Client: How does a nanobody grip a site where greasy side chains lie beside charged ones and exposed backbone? My target is UPF0235 protein SAMN05421760_101452 from Gammaproteobacteria, or possibly one domain of it.

Target sequence: MSFYQWRGDVLTLSCHIQPKSSRNEIVGLYDDSVKIRITAPPVDGKANAHLIKILAKLFGVSKSAVTITSGESGRKKVVRIEDPGKLPELLNIERT

Starting nanobody: EVQLLESGGGLVQAGDSLRLSCAASGRTSRTFAMGWFRQAPGKEREFVAAIDSIFGNTYYADSVKGRFTISRDNAKNTVYLQMNSLKPEDTAIYYCAALKNLNVEGIYRAESYNYWGQGTQVTVSS

Consultant: Every structure and effect here is predicted, and none comes from measurement. Numbering runs sequentially along each chain, without an antibody scheme.

The site includes the target's R23 and N24 in a loop, a strand from E25 to L29, and helical I54, L58, E89, L90 and L91. The binder's CDR1 meets target E89 and L90, CDR2 stretches from target R23 to L90, and CDR3 lies against the strand. Both chains have an I54; replacements always refer to the binder, and each mutant is compared with the parent, the best design so far.

Client: Does F55→W with N57→Y strengthen the hold on the target?

Consultant: No, predicted binding gets far weaker. In the parent's CDR2, F55 rests against target N24, E25, I26 and I54, while N57 touches target R23 and hydrogen-bonds to the N24 backbone. Both replacements add bulk and may crowd this stretch, but the mutant has no reliable pose to show it.

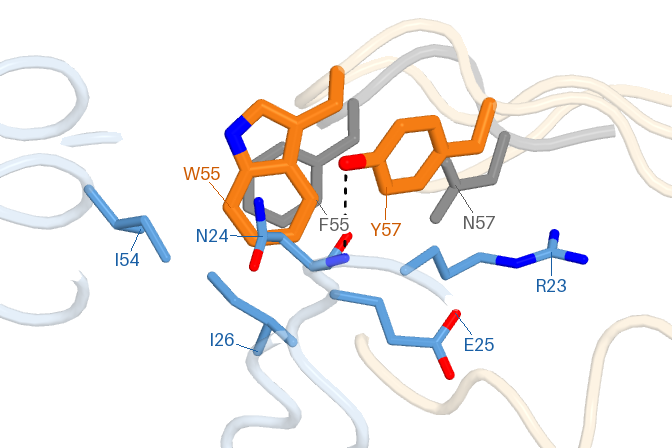
F55→W and N57→Y near target R23 to I26 and I54, with old side chains gray, new ones orange and target residues blue. Each close-up shows one of several predicted models, with close polar atoms joined by dashes; the discussion ignores those that don't recur across predictions.

Client: How does F55→S with N57→D compare with the parent in affinity?

Consultant: It is predicted to fall far short, and its placement is uncertain. Serine gives up the ring that covers target I26, and aspartate brings negative charge near target E25 while removing an amide hydrogen-bond donor. Either could be responsible.

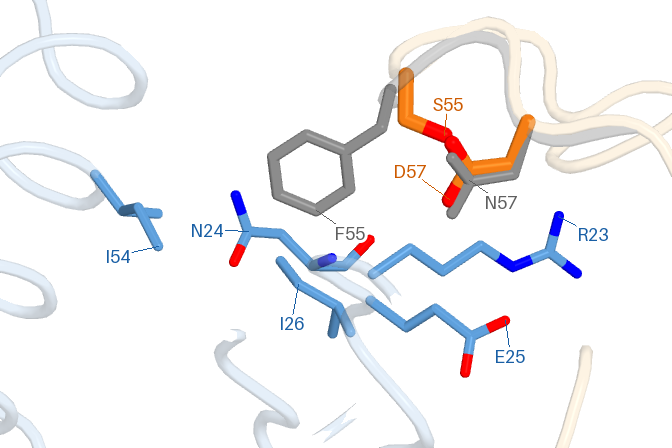
F55→S and N57→D laid onto the parent's pose, near target R23 to I26 and I54.

Client: Evaluate I54→F with G106→A: better binder, worse or equivalent?

Consultant: A better binder, as predicted, and both replacements enter the parent. In CDR2, the binder's I54 contacts target I26 and L90; phenylalanine keeps those and also reaches L58 and L91. Fuller coverage of this hydrophobic patch plausibly explains the gain. Position 106 in CDR3 makes no lasting contact before or after, though a contribution from alanine cannot be excluded.

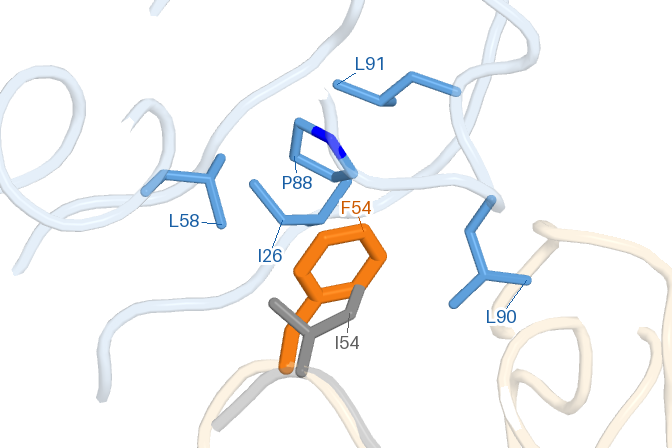
I54→F among target I26, L58, P88, L90 and L91.

Client: Does T31→V with N57→E leave the target bound more firmly?

Consultant: No, far less firmly in the prediction, which yields no dependable pose. The parent's T31, in CDR1, only grazes target L90. Glutamate at binder position 57 is longer than asparagine and negatively charged, so it may spoil the bond to the target's N24 backbone or repel E25.

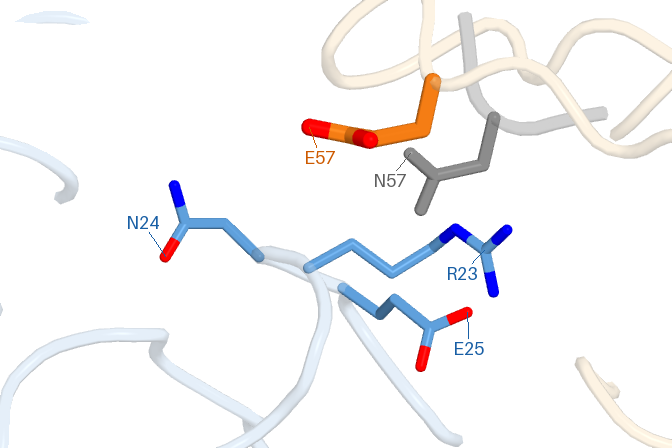
N57→E beside target R23, N24 and E25.

Client: Do N57→M and Y59→F strengthen binding?

Consultant: No, computed binding is much weaker, with no clear docking position. The parent's Y59, in CDR2, leans on target R23 and hydrogen-bonds to E25. Phenylalanine lacks that hydroxyl, and methionine lacks the amide of N57. This polar end of the site probably needs more than greasy contact.

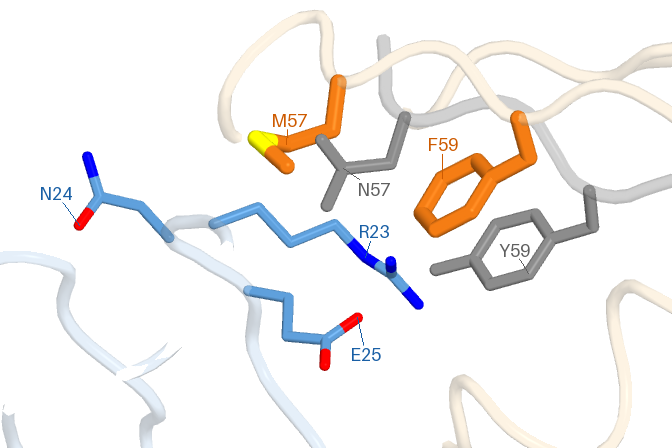
N57→M and Y59→F beside target R23, N24 and E25.

Client: How does the affinity of T58→Y with V104→Y compare?

Consultant: It is expected to fall well below the parent's. Binder T58 hydrogen-bonds through its backbone to target R23. V104, in CDR3, sits against target E25 and V27 and pairs backbone to backbone with V27. Tyrosines could in principle keep such bonds, but their bulk may push the chains apart. The mutant's geometry is unresolved.

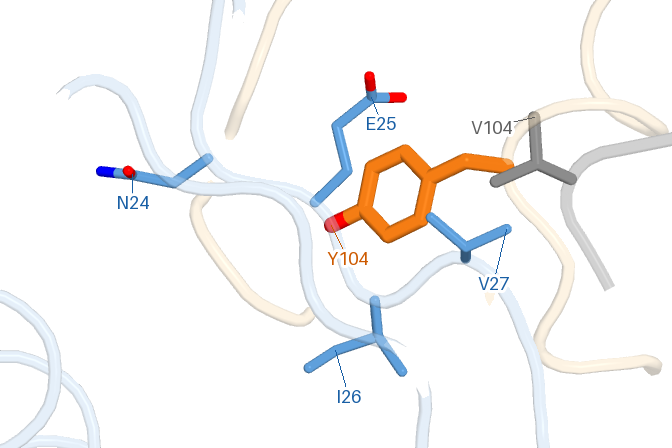
V104→Y beside target N24 to V27.

Client: Is T31→V with E105→P better, worse or equivalent?

Consultant: Better in predicted binding, so both are carried forward. Binder V31 brushes target L90 just as threonine does. In CDR3, E105 has no stable contact, while P105 lightly touches target V27. Elsewhere, binder F54 gains contact with target P88.

These small differences do not settle the cause. Proline may stiffen the loop beside the binder's V104, or losing a negative charge may help. Since T31→V is tolerated here, N57→E is the likelier cause of the earlier loss when those were paired.

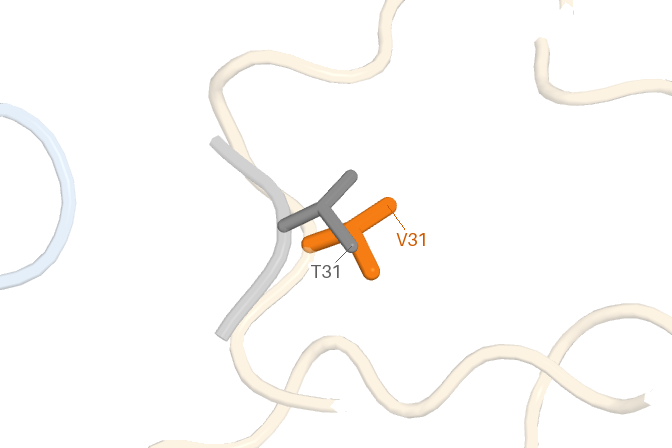
T31→V, with no target residue close enough to be drawn.

Client: Is the target held more firmly with R30→K and F32→M?

Consultant: No, much less firmly by prediction, and no trustworthy pose emerges. In the parent's CDR1, R30 lies against target E89 and F32 against target L90. The replacements preserve charge and hydrophobicity respectively, which suggests that shape matters at one or both positions.

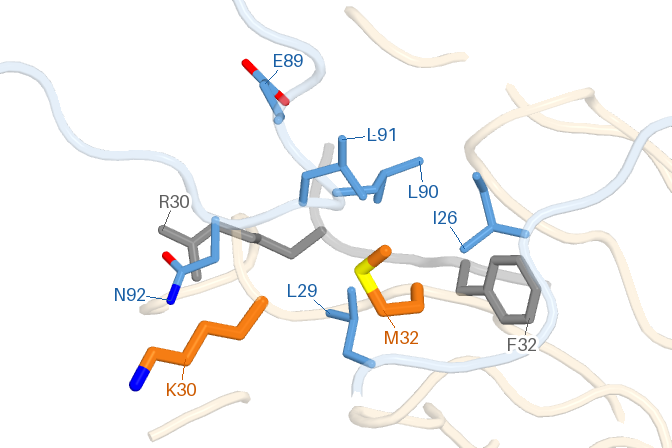
R30→K and F32→M near target I26, L29 and E89 to N92.

Client: Does S29→Y with F55→Q tighten the grip?

Consultant: No, the modelled grip is far weaker and the arrangement unclear. Binder S29 hydrogen-bonds to target E89, and tyrosine would put its hydroxyl much farther out. Glutamine replaces the ring against target I26 and I54 with a flexible polar group, probably a poor match for them.

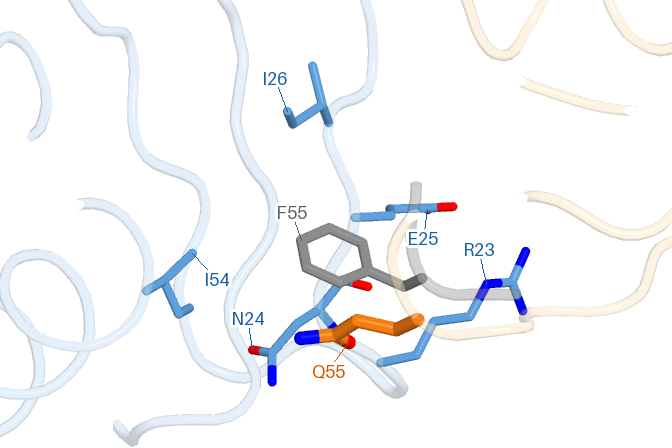
F55→Q near target R23 to I26 and I54.

Client: Where does R30→H with Y59→E stand against the parent?

Consultant: Far behind in predicted affinity, without a settled pose. Histidine is shorter than arginine and mostly neutral, so it may partner target E89 poorly. Glutamate could attract target R23, but it removes the ring lying there and confronts target E25 with a like charge.

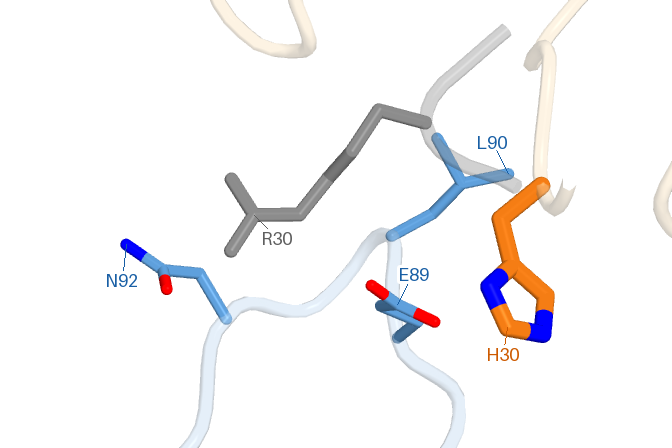
R30→H laid onto the parent's pose, near target E89, L90 and N92.

Client: Evaluate K100→F with L102→H.

Consultant: A much worse binder, according to the prediction. In the parent's CDR3, K100 only skims target L90, whereas L102 nestles against target I26, G28 and L90. A polar histidine may suit that nonpolar spot badly, although the new phenylalanine could also interfere. The mutant cannot be placed reliably enough to tell.

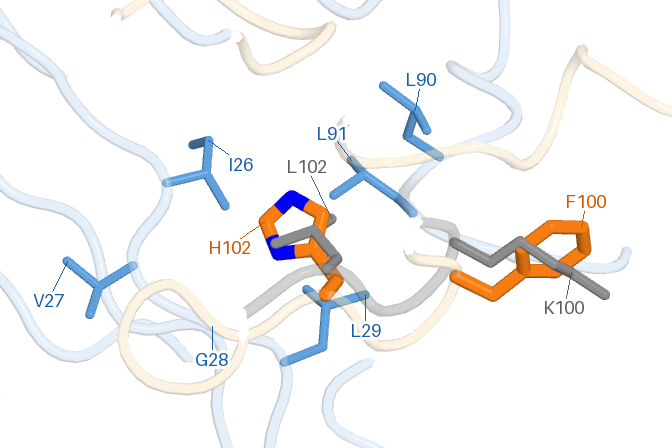
L102→H and K100→F near target I26 to L29, L90 and L91.

Client: Do Y59→R and N103→G leave the target more firmly bound?

Consultant: No, the computed hold is far looser, with no convincing pose. Arginine might pair with target E25, but it sets a positive charge where tyrosine meets target R23. Binder N103 makes only glancing contact with target V27 and G28, yet glycine there could make CDR3 too flexible.

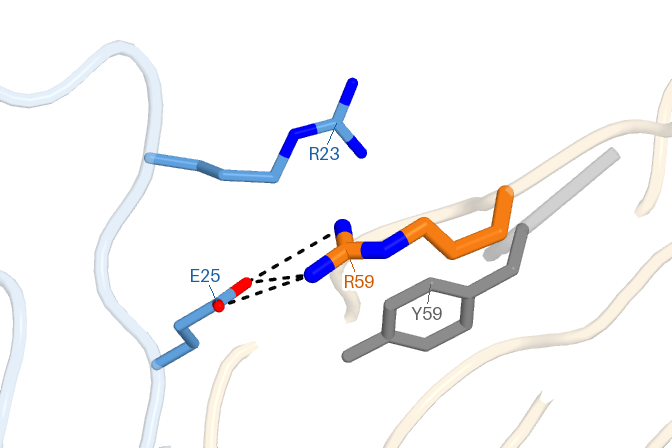
Y59→R beside target R23 and E25.

Client: Does N57→D with L102→V strengthen the interaction?

Consultant: No, it is predicted to weaken greatly, leaving the orientation in doubt. Aspartate has asparagine's shape but cannot donate a side-chain hydrogen bond to the target's N24 backbone. Valine stays hydrophobic but may be too short to bridge target I26, G28 and L90 as leucine does.

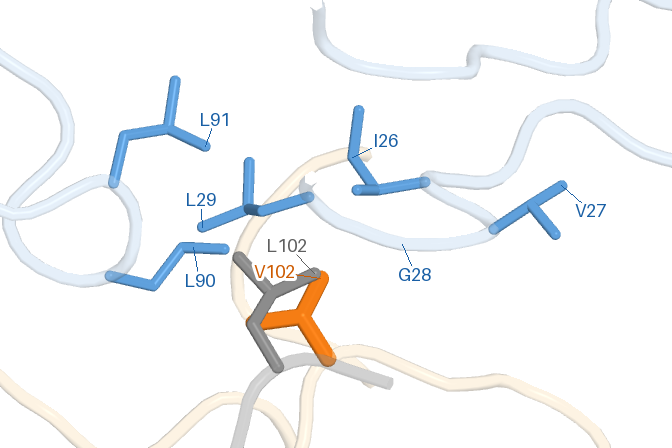
L102→V near target I26 to L29, L90 and L91.

Client: How does S29→G with N57→A compare in affinity?

Consultant: It falls far short of the parent in the prediction, though it keeps a readable pose. Binder G29 loses the hydrogen bond to target E89 and merely brushes E89 and L90. Binder A57 still touches target R23 but loses the bond to the N24 backbone. Binder F54 also parts from target P88, and V104 from target E25. The lost hydrogen bonds may therefore help seat the wider interface, though their separate shares are unknown.

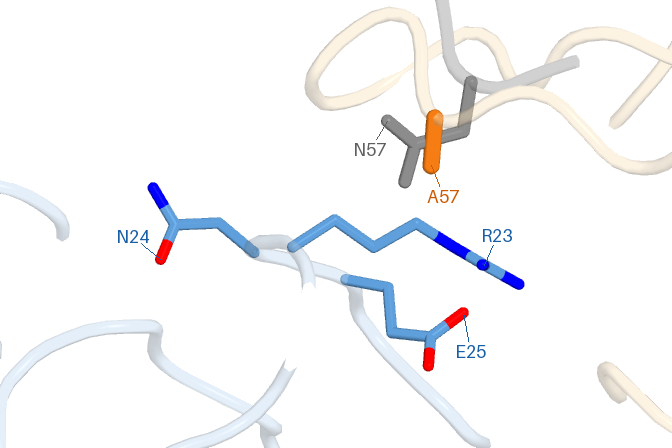
N57→A beside target R23, N24 and E25.

Client: Better, worse or equivalent for F54→Y with L102→R?

Consultant: Far worse in modelled binding, with no secure placement. The parent's F54 contacts target I26, L58, P88, L90 and L91, and its L102 shares I26 and L90. Burying a hydroxyl or a charge among those nonpolar residues is probably costly.

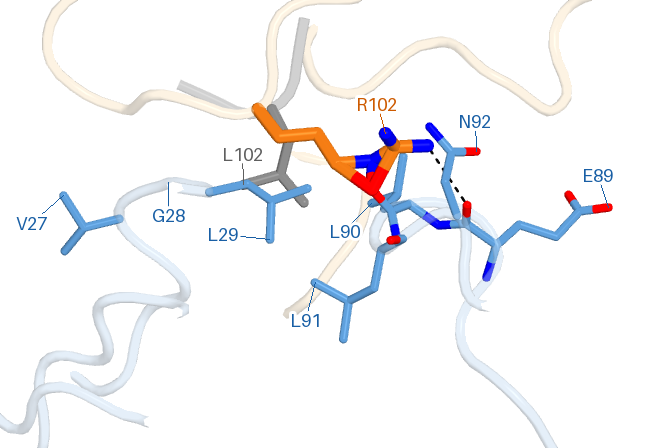
L102→R near target V27 to L29 and E89 to N92.

Client: Does F32→G with N57→R give a firmer hold?

Consultant: No, a much looser one is predicted, and the pose is undetermined. Glycine removes the ring resting on target L90, while arginine puts a long, positive side chain beside target R23. Lost packing and repulsion are both plausible.

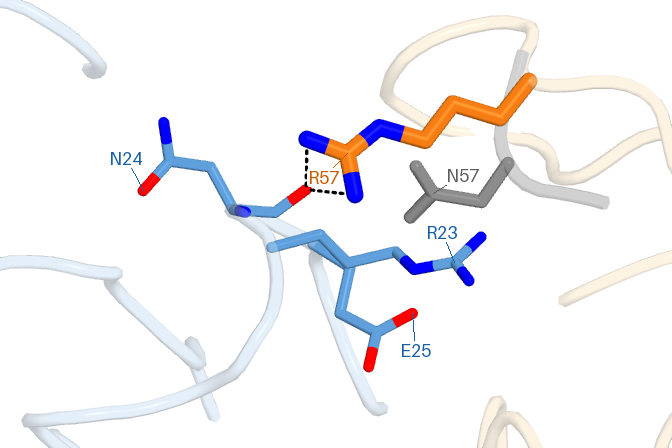
N57→R beside target R23, N24 and E25.

Client: Do D52→T and N114→D strengthen binding?

Consultant: No, predicted binding stays roughly where it is, and the parent is retained. Neither binder position 52 in CDR2 nor 114 in CDR3 has a persistent target contact before or after, which fits the lack of effect.

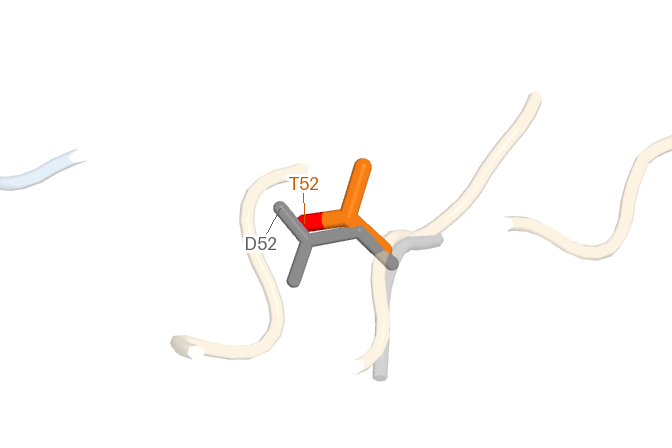
D52→T, with no target residue close enough to be drawn.

Client: How does R30→W with V31→E compare with the parent?

Consultant: Its expected affinity is far lower, and it has no well-defined pose. Tryptophan removes the positive charge next to target E89, while glutamate adds a negative one where valine grazes target L90. Together they may make CDR1 a poor electrostatic partner for that helix.

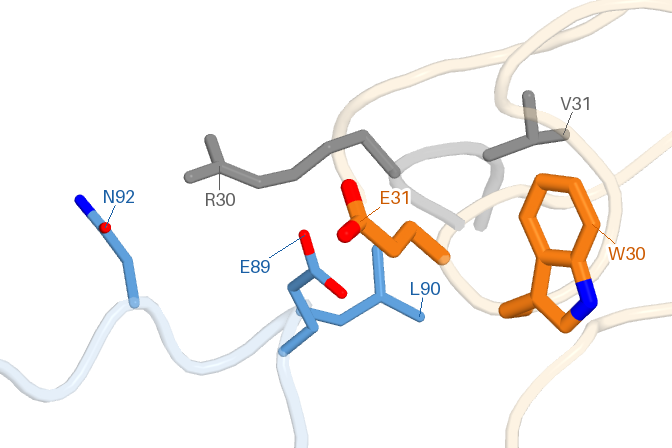
R30→W and V31→E laid onto the parent's pose, near target E89, L90 and N92.

Client: Which design is best overall?

Consultant: The one carrying T31→V, I54→F, E105→P and G106→A. It is predicted to bind far better than the start, with moderate confidence in its interface.

Final sequence: EVQLLESGGGLVQAGDSLRLSCAASGRTSRVFAMGWFRQAPGKEREFVAAIDSFFGNTYYADSVKGRFTISRDNAKNTVYLQMNSLKPEDTAIYYCAALKNLNVPAIYRAESYNYWGQGTQVTVSS

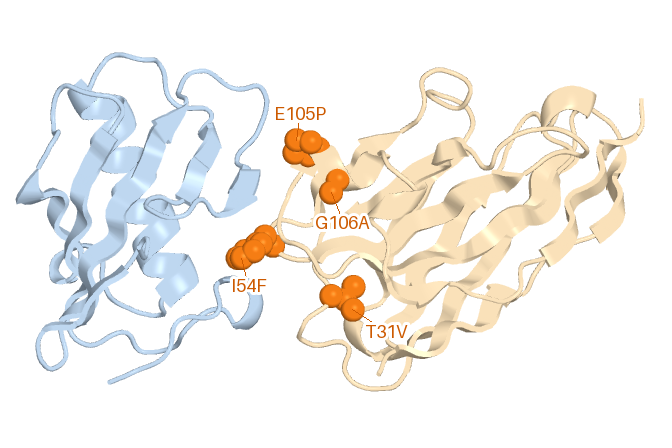
The whole final complex, with the target pale blue, the binder pale orange and side chains that differ from the start as orange spheres.

Client: What does this target want from a binder?

Consultant: The predictions favor a hydrophobic center with well-matched polar edges. In the center, they favor phenylalanine at binder position 54, reaching target L58 and L91, along with F55 and L102 around target I26 and F32 against target L90.

At one edge, they favor the binder's N57 amide and Y59 ring and hydroxyl facing target R23 to E25. At the other, they favor small, polar S29 and positive R30 facing target E89. Binder T58 and V104 supply backbone hydrogen bonds, while V31, P105 and A106 accompany the gains with little or no direct contact.

Because every mutant pairs replacements, these individual preferences remain inferences. The predictions argue against putting polar groups in the center, removing its rings, adding bulk where backbones meet, or setting like charges beside target R23, E25 or E89. They also favor leaving the binder's N57 alone, since every mutant that replaces it is predicted to bind far more weakly.